# Mutating a minibinder against a Bacteroidota VRR-NUC domain protein

The starting design was a helical minibinder of 92 residues, set against a VRR-NUC domain protein from Bacteroidota.

Target sequence: MSEIQLQSKCFQWLWNNYPQTRRKFFHVPNGGSRNAVEGMQLKASGVVAGIPDCVLIHMGNAYGFEMKTQSGKVSPEQQKVHKVWQDDGTPVYIIRSFEEFQFEIFTIIGEPKKEVAA

Starting binder: MKLRPLTRSERRTLRRILRFSPAQRRRLERLMGRPPREEYAAFERAERRYGIRSERETLALFALYRQSYHLTPSVEEGAEFVARRYRRALRE

Predicted complex (target, then binder):
């Protein structure tokens, strides 16, 4: 499963099973390949290398999620950001499977909610 | 690695796991799967060293470990670090 496939599966599952997280869980775009000019413009506008792929806002706290393949490595830039966030009290999780994501959501939020028809 | 107090979010996660029902614990265990043998052994050693004896506490330590494992040099150091943080939190 590719990183984007994993990310999409996690997002869809969370949207469907935890409706209270809608608009609170989101992907942080970090772009693909860039030429030198485009890269300079993005940095000037505030793009930071190593920001987690997704963020959950829950009960006044932020939770970072870095999606990786089973063999994917956490880059030095990611490690720097993750440490800065964690030192500030904001956890960042490395997610290598759908089950790992479910594990973290269950510990952070608890039981899923289902929408009830009006 | 310097030992810091648990954050507010870490404390909330800890309290949630420690209050899980048997059914919730079984669900968490299914989602955890079978940890690699090295992780299991490292946690067993750390738990013995710090007098941690319950299944609920083991699940909480693993959850705390998952928050920081990629920032520790090894599984052994990660398990040791979270066990120490947990024991300090109990004293506070």
């Amino acid at each position: 499963m590719s990183e984007i496939q994993l990310q999409s599966k996690c997002f869809q599952w969370l949207w469907n099973n935890y409706p209270q997280t809608r608009r609170k869980f989101f992907h942080v775009p970090n772009g693909g390949s860039r030429n030198a000019v485009e890269g300079m413009q993005l940095k000037a506008s505030g793009v930071v290398a190593g920001i987690p792929d997704c963020v959950l806002i829950h009960m006044g706290n932020a939770y970072g999620f870095e999606m990786k393949t089973q063999s994917g490595k956490v880059s030095p830039e990611q490690q720097k950001v993750h440490k800065v966030w964690q030192d500030d009290g904001t956890p960042v999780y490395i997610i290598r499977s759908f089950e790992e994501f479910q594990f973290e959501i269950f510990t952070i939020i608890g039981e899923p909610k289902k929408e009830v028809a009006a | 690695m310097k030992l810091r107090p648990l954050t507010r979010s870490e404390r909330r996660t800890l309290r949630r796991i420690l209050r899980f029902s048997p059914a919730q614990r079984r669900r968490l265990e299914r989602l955890m799967g079978r940890p690699p043998r090295e992780e299991y052994a490292a946690f067993e050693r750390a738990e013995r060293r710090y007098g941690i004896r319950s299944e609920r506490e083991t699940l909480a330590l693993f959850a705390l470990y998952r928050q920081s494992y990629h920032l520790t040099p090894s599984v052994e150091e990660g398990a040791e670090f979270v066990a120490r943080r947990y024991r300090r939190a109990l004293r506070e």

The binder's I17, F20, L28, L31, M32 and A63 gathered around F103, F106 and T107 on one target helix. Near that helix's end, binder R16 hydrogen-bonded to the target backbone, while binder Q24 and R27 engaged target E111. Binder residues 67 to 71 covered a second patch, made of target H82, Q86, P91, Y93 and I94.

All structures and effects here were computed, not measured experimentally. Each variant was made from and compared with the best design so far, called the template.

## R12S/A63V

Binder R12 only grazed target H58, M59, N61 and Y63, while binder A63 rested on target F103. The predicted effect was negative. S12 had no steady contact, and V63 reached target T107 as well as F103. Nearby contacts shifted, with binder Q67 gaining hydrogen bonds to target E104 and T107 but losing its backbone bond with Q86. Neither mutation could be blamed separately.

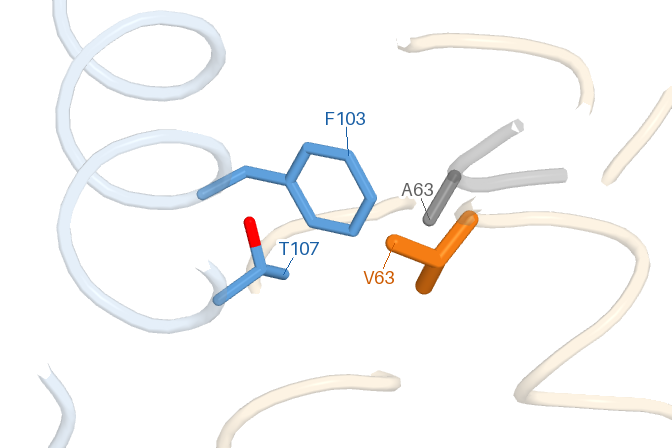
Binder A63V beside target F103 and T107, with the old side chain gray, the new one orange and target residues blue. Dashes in these pictures mark polar contacts in a single prediction; some don't hold up in repeat predictions, and the text doesn't count them.

## I17V

Binder I17, in the first helix, lay against target T107. With valine there, the variant ranked higher and became the template. V17 kept that contact, and binder Y69 lost its hold on target I94. The smaller side chain may have fitted more comfortably, but the contacts did not explain the gain.

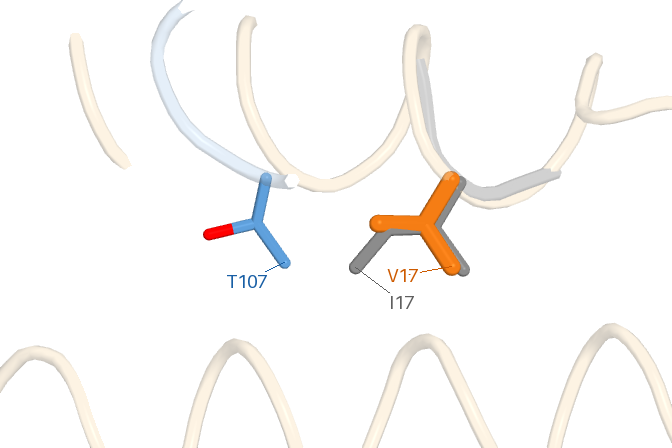
Binder I17V next to target T107.

## R4A

Binder R4, in a loop, had initially formed a salt bridge with target D87 but had no steady partner in this template. Alanine was predicted to be tolerated, with about the same ranking, and was not adopted. It also made no lasting contact, which suggested there had been little to lose.

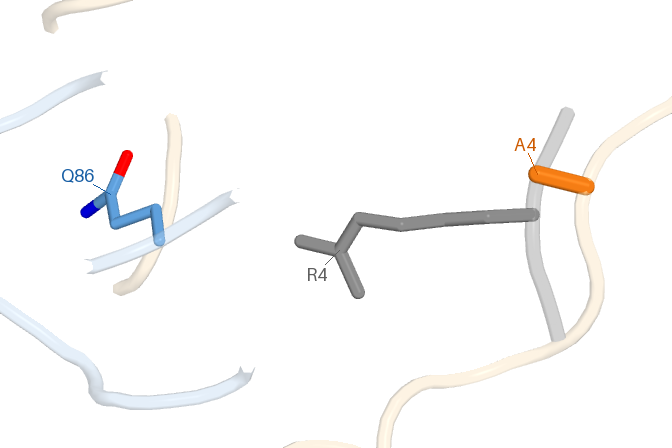
Binder R4A with target Q86.

## R66M

From the fourth helix, binder R66 leaned on target F103 and E104. The methionine variant came out behind in the prediction. M66 kept only the F103 contact. Arginine probably suited this spot because it offers both a hydrocarbon stem for the aromatic ring and a positive tip for the nearby acidic residues.

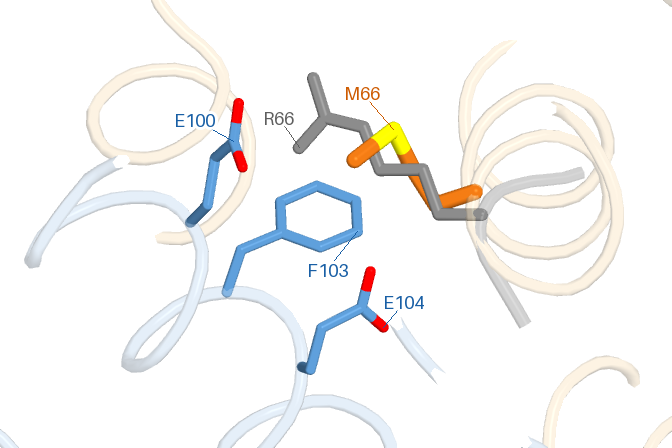
Binder R66M near target E100, F103 and E104.

## R27I

Binder R27, in the second helix, touched target F106 and formed a salt bridge with E111. The predicted effect of isoleucine was neutral, and the template stayed. I27 retained the F106 contact without the salt bridge, while binder Q24 settled against target E111. That charge pair therefore seemed dispensable.

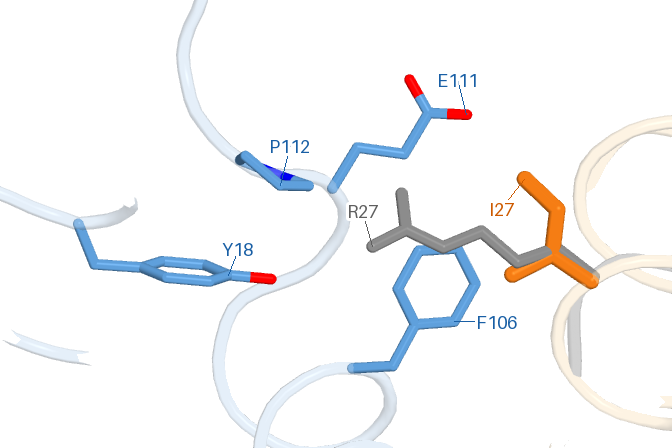
Binder R27I with target Y18, F106, E111 and P112.

## S9D

In the template, binder S9 in the first helix sat against target P91. Aspartate ranked lower. D9 made new hydrogen bonds to target N61 and Y63, but binder H70 lost its bond to target H82. The cost of stripping water from a carboxylate, or the disturbance at the second patch, may have outweighed the new bonds.

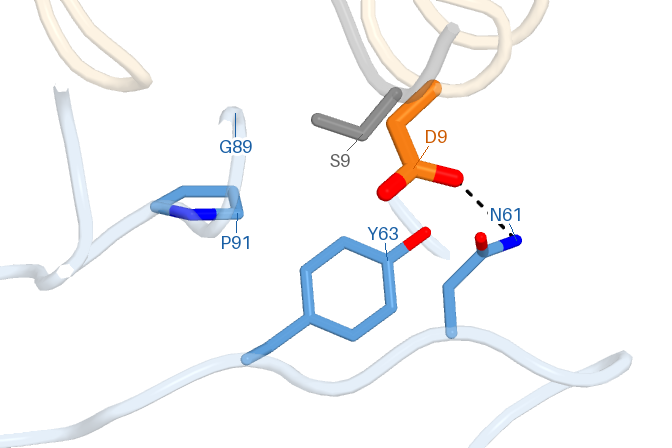
Binder S9D among target N61, Y63, G89 and P91.

## L31Q/H70I

Binder L31, in the second helix, contacted target Q102 and F103. Binder H70, in a loop, hydrogen-bonded to target H82 and touched I94. The pair was predicted to be severely damaging, and the variant could not be placed reliably on the target. Adding polarity beside F103 or removing histidine's hydrogen bond could each have contributed.

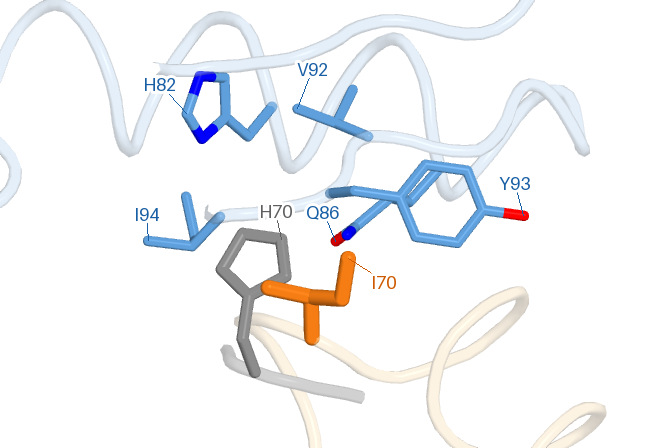
Binder H70I with target H82, Q86, V92, Y93 and I94.

## Q67R

Binder Q67, at the end of the fourth helix, lay over target P91 and Y93 and hydrogen-bonded to the tyrosine. Arginine came out ahead in the prediction and joined I17V in the template. R67 preserved those contacts and recovered the starting design's backbone hydrogen bond with target Q86. Meanwhile, binder S9 traded target P91 for N61, and binder R12 lost a hydrogen bond to target Y63. The longer side chain plausibly let this segment sit better.

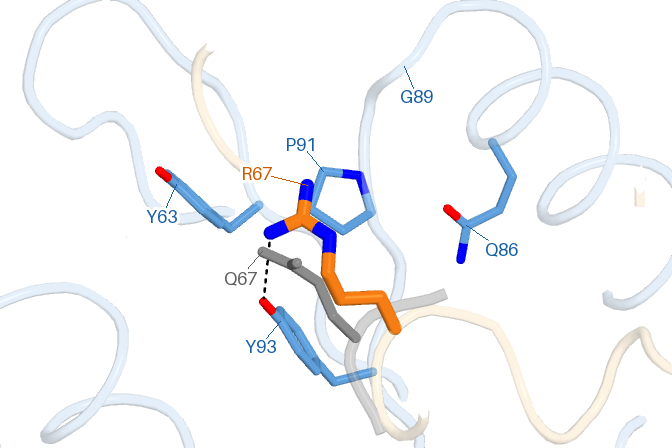
Binder Q67R beside target Y63, Q86, G89, P91 and Y93.

## R12M/R16E

In the first helix, binder R12 touched target M59. Binder R16 lay along target T107, I109 and G110, hydrogen-bonding to the I109 backbone. This variant ranked far lower, and no dependable binding arrangement emerged. R16E was a plausible cause, since the exposed carbonyls at a helix's C-terminal end favor a positive donor over a negative charge, but it was not tested alone.

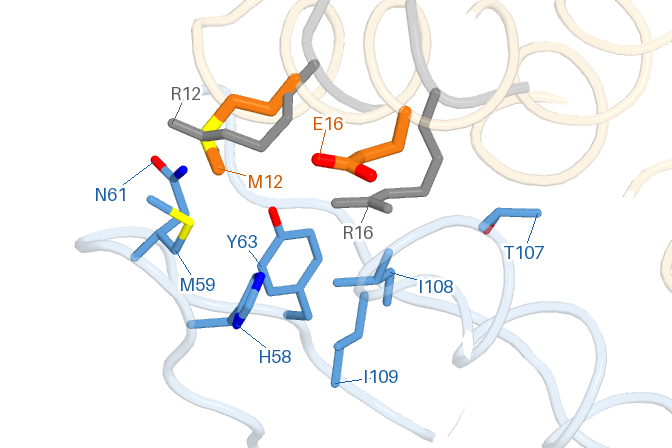
Binder R12M/R16E with target residues including M59, Y63, T107 and I109.

## Q24E/Y69F

Binder Q24, in the second helix, touched target F106 and hydrogen-bonded to E111, while binder loop residue Y69 just brushed target I94. The predicted effect was strongly negative, leaving the binder's placement uncertain. Glutamate would replace a hydrogen-bond donor with a charge that repels E111, although the loss of the tyrosine hydroxyl may also have mattered.

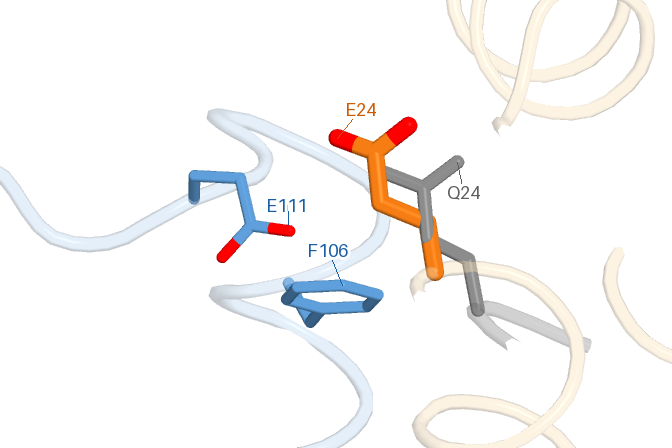
Binder Q24E near target F106 and E111.

## T7I

Binder T7, in the loop before the first helix, rested against target G89. Isoleucine was predicted to be damaging. It touched the same glycine, so the contacts offered no explanation. Threonine often caps the start of a helix with its hydroxyl, and losing such a cap was one possibility.

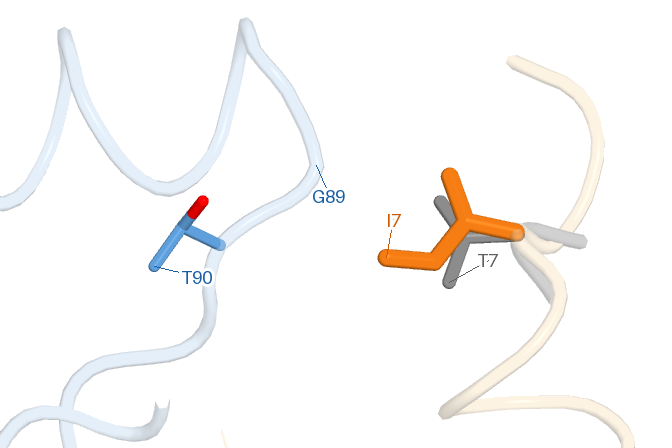
Binder T7I beside target G89 and T90.

## P36T

Binder P36, in the third helix, had no steady contact with the target. The threonine variant came out far behind in the prediction, with no trustworthy model of the complex. Lost contacts could not account for this. Proline's rigidity may have helped orient the helices that carried the interface.

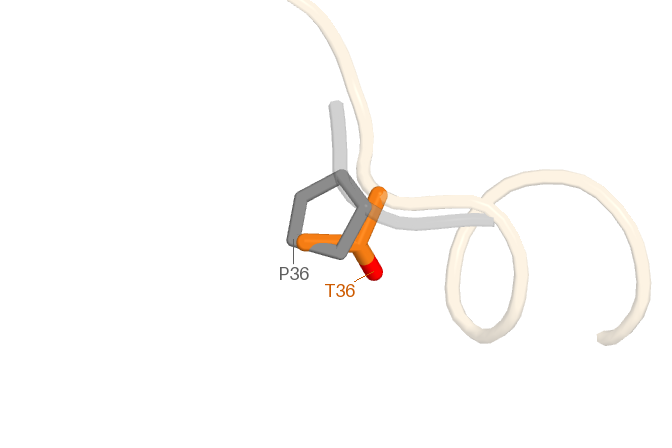
Binder P36T overlaid on the template's pose, with no target residue near enough to draw.

## S9D/L28F

Binder S9 now touched target N61 and Y63, and binder L28, in the second helix, nestled among target F103, F106 and T107. The double mutation ranked much lower, and its position on the target was unresolved. A phenyl ring may have crowded the hydrophobic center. However, S9D alone had hurt an earlier template, so the share due to L28F remained unclear.

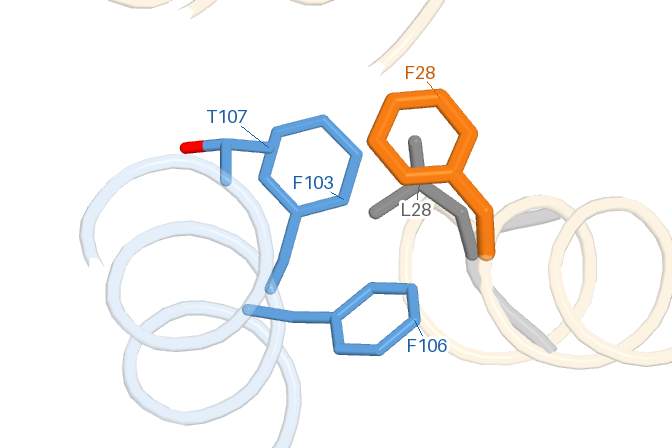
Binder L28F among target F103, F106 and T107.

## R12A/F81Y

Binder R12 lay against target M59, whereas binder F81, in the fifth helix, had no steady target partner. Together the mutations were predicted to be advantageous, and both entered the template. Neither new residue contacted the target consistently, though binder H70 gained a contact with target V74. The benefit may have been indirect and could not be assigned to either mutation.

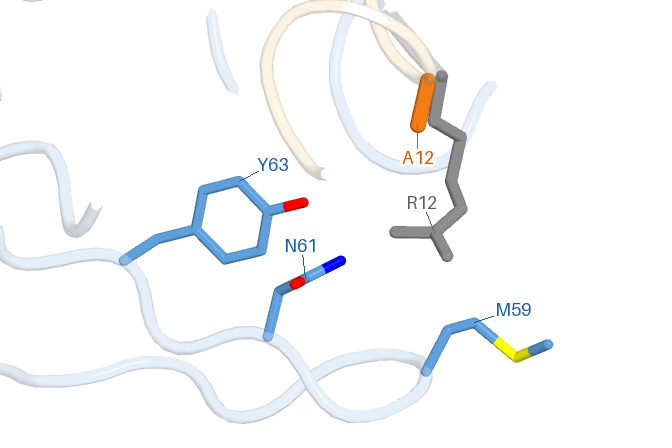
Binder R12A with target M59, N61 and Y63.

## E47M

Binder E47, in the third helix, made no lasting target contact. The predicted effect of methionine was positive, and it was carried forward. M47 also stayed off the interface, but binder P36 now touched target E100 and binder R67 hydrogen-bonded to the target G89 backbone. Binder T7 and H70 lost their respective contacts with target G89 and V74. A subtle repacking of the binder's helices was a possible explanation.

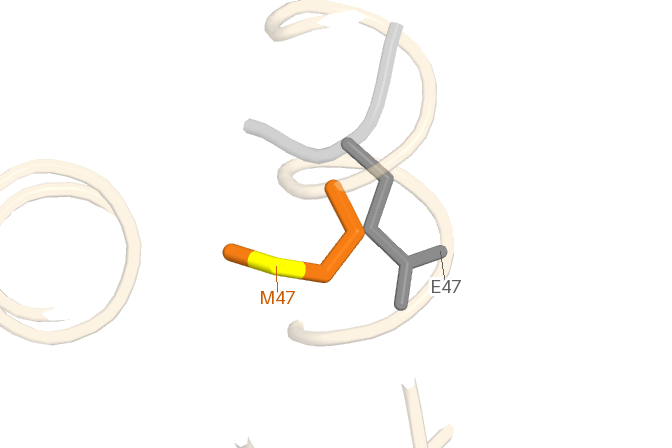
Binder E47M, with no target residue within drawing distance.

## R67F

Binder R67 covered target P91 and Y93, bonded to the G89 backbone and made a backbone hydrogen bond with Q86. Phenylalanine ranked lower. F67 kept all of these except the G89 bond, and binder T7 and S9 picked up contacts with that glycine instead. The position seemed to favor a side chain that could both lie across the rings and donate a hydrogen bond.

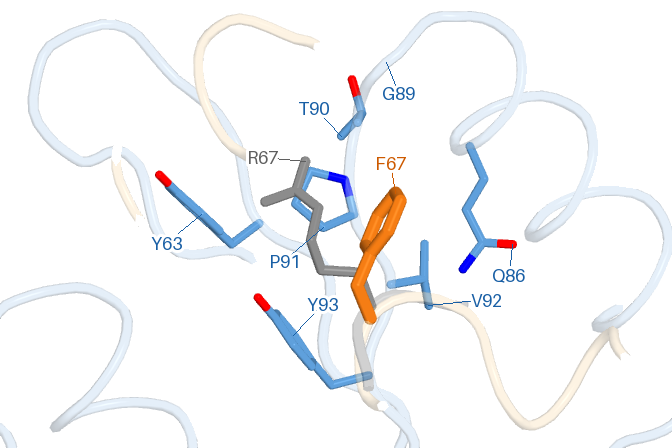
Binder R67F with target residues including Q86, G89, P91 and Y93.

## R8A

Binder R8, in the first helix, hydrogen-bonded to target N61. Alanine came out about level in the prediction, so the template was retained. A8 only skimmed N61, while binder R4 bonded to the target D87 backbone and binder T7 returned to target G89. These may have offset the loss, or the original bond may have contributed little.

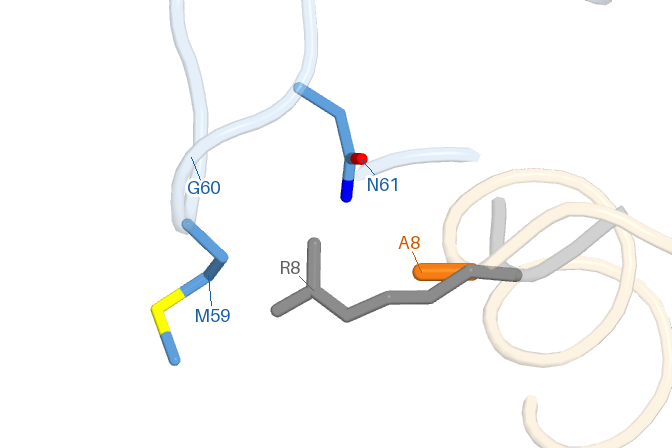
Binder R8A near target M59, G60 and N61.

## The resulting design: R12A/I17V/E47M/Q67R/F81Y

The best design carried these five mutations. It ranked far higher than the start, and its interface was predicted with confidence.

Final binder: MKLRPLTRSERATLRRVLRFSPAQRRRLERLMGRPPREEYAAFERAMRRYGIRSERETLALFALYRRSYHLTPSVEEGAEYVARRYRRALRE

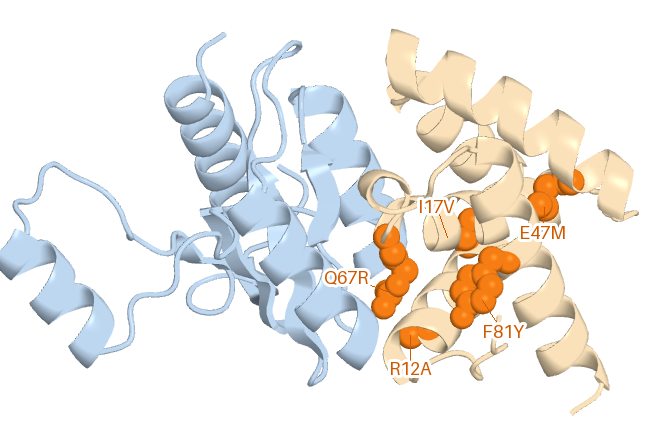
The whole final complex, with the target pale blue, the binder pale orange and side chains that differ from the start as orange spheres.

## What this target wants from a binder

The predictions favored a hydrophobic face around target F103, F106 and T107, supplied by binder V17, F20, L28, L31, M32, F62 and A63. Valine was preferred to isoleucine at 17. Larger residues at 28 or 63 and a polar one at 31 appeared only in lower-ranking double mutants, so the case against each was tentative.

Around that face, the favored binder residues were hydrogen-bond donors, often positively charged. Binder R16 met the target backbone at I108 and I109, binder Q24 met target E111, and binder R66 formed salt bridges with target E100 and E104. At the second patch, binder position 67 did best as arginine, spanning target G89, P91 and Y93, with binder H70 bonded to target H82.

The predictions argued against aspartate at binder position 9, isoleucine at 7 and the nonpolar replacements tried at 66 and 67. Less directly, they also disfavored acids at 16 and 24. The binder's arginines at 4, 8 and 27 could each be replaced with little predicted change. Outside the main contact patches, the predictions favored keeping binder P36, along with M47 and the A12/Y81 pair.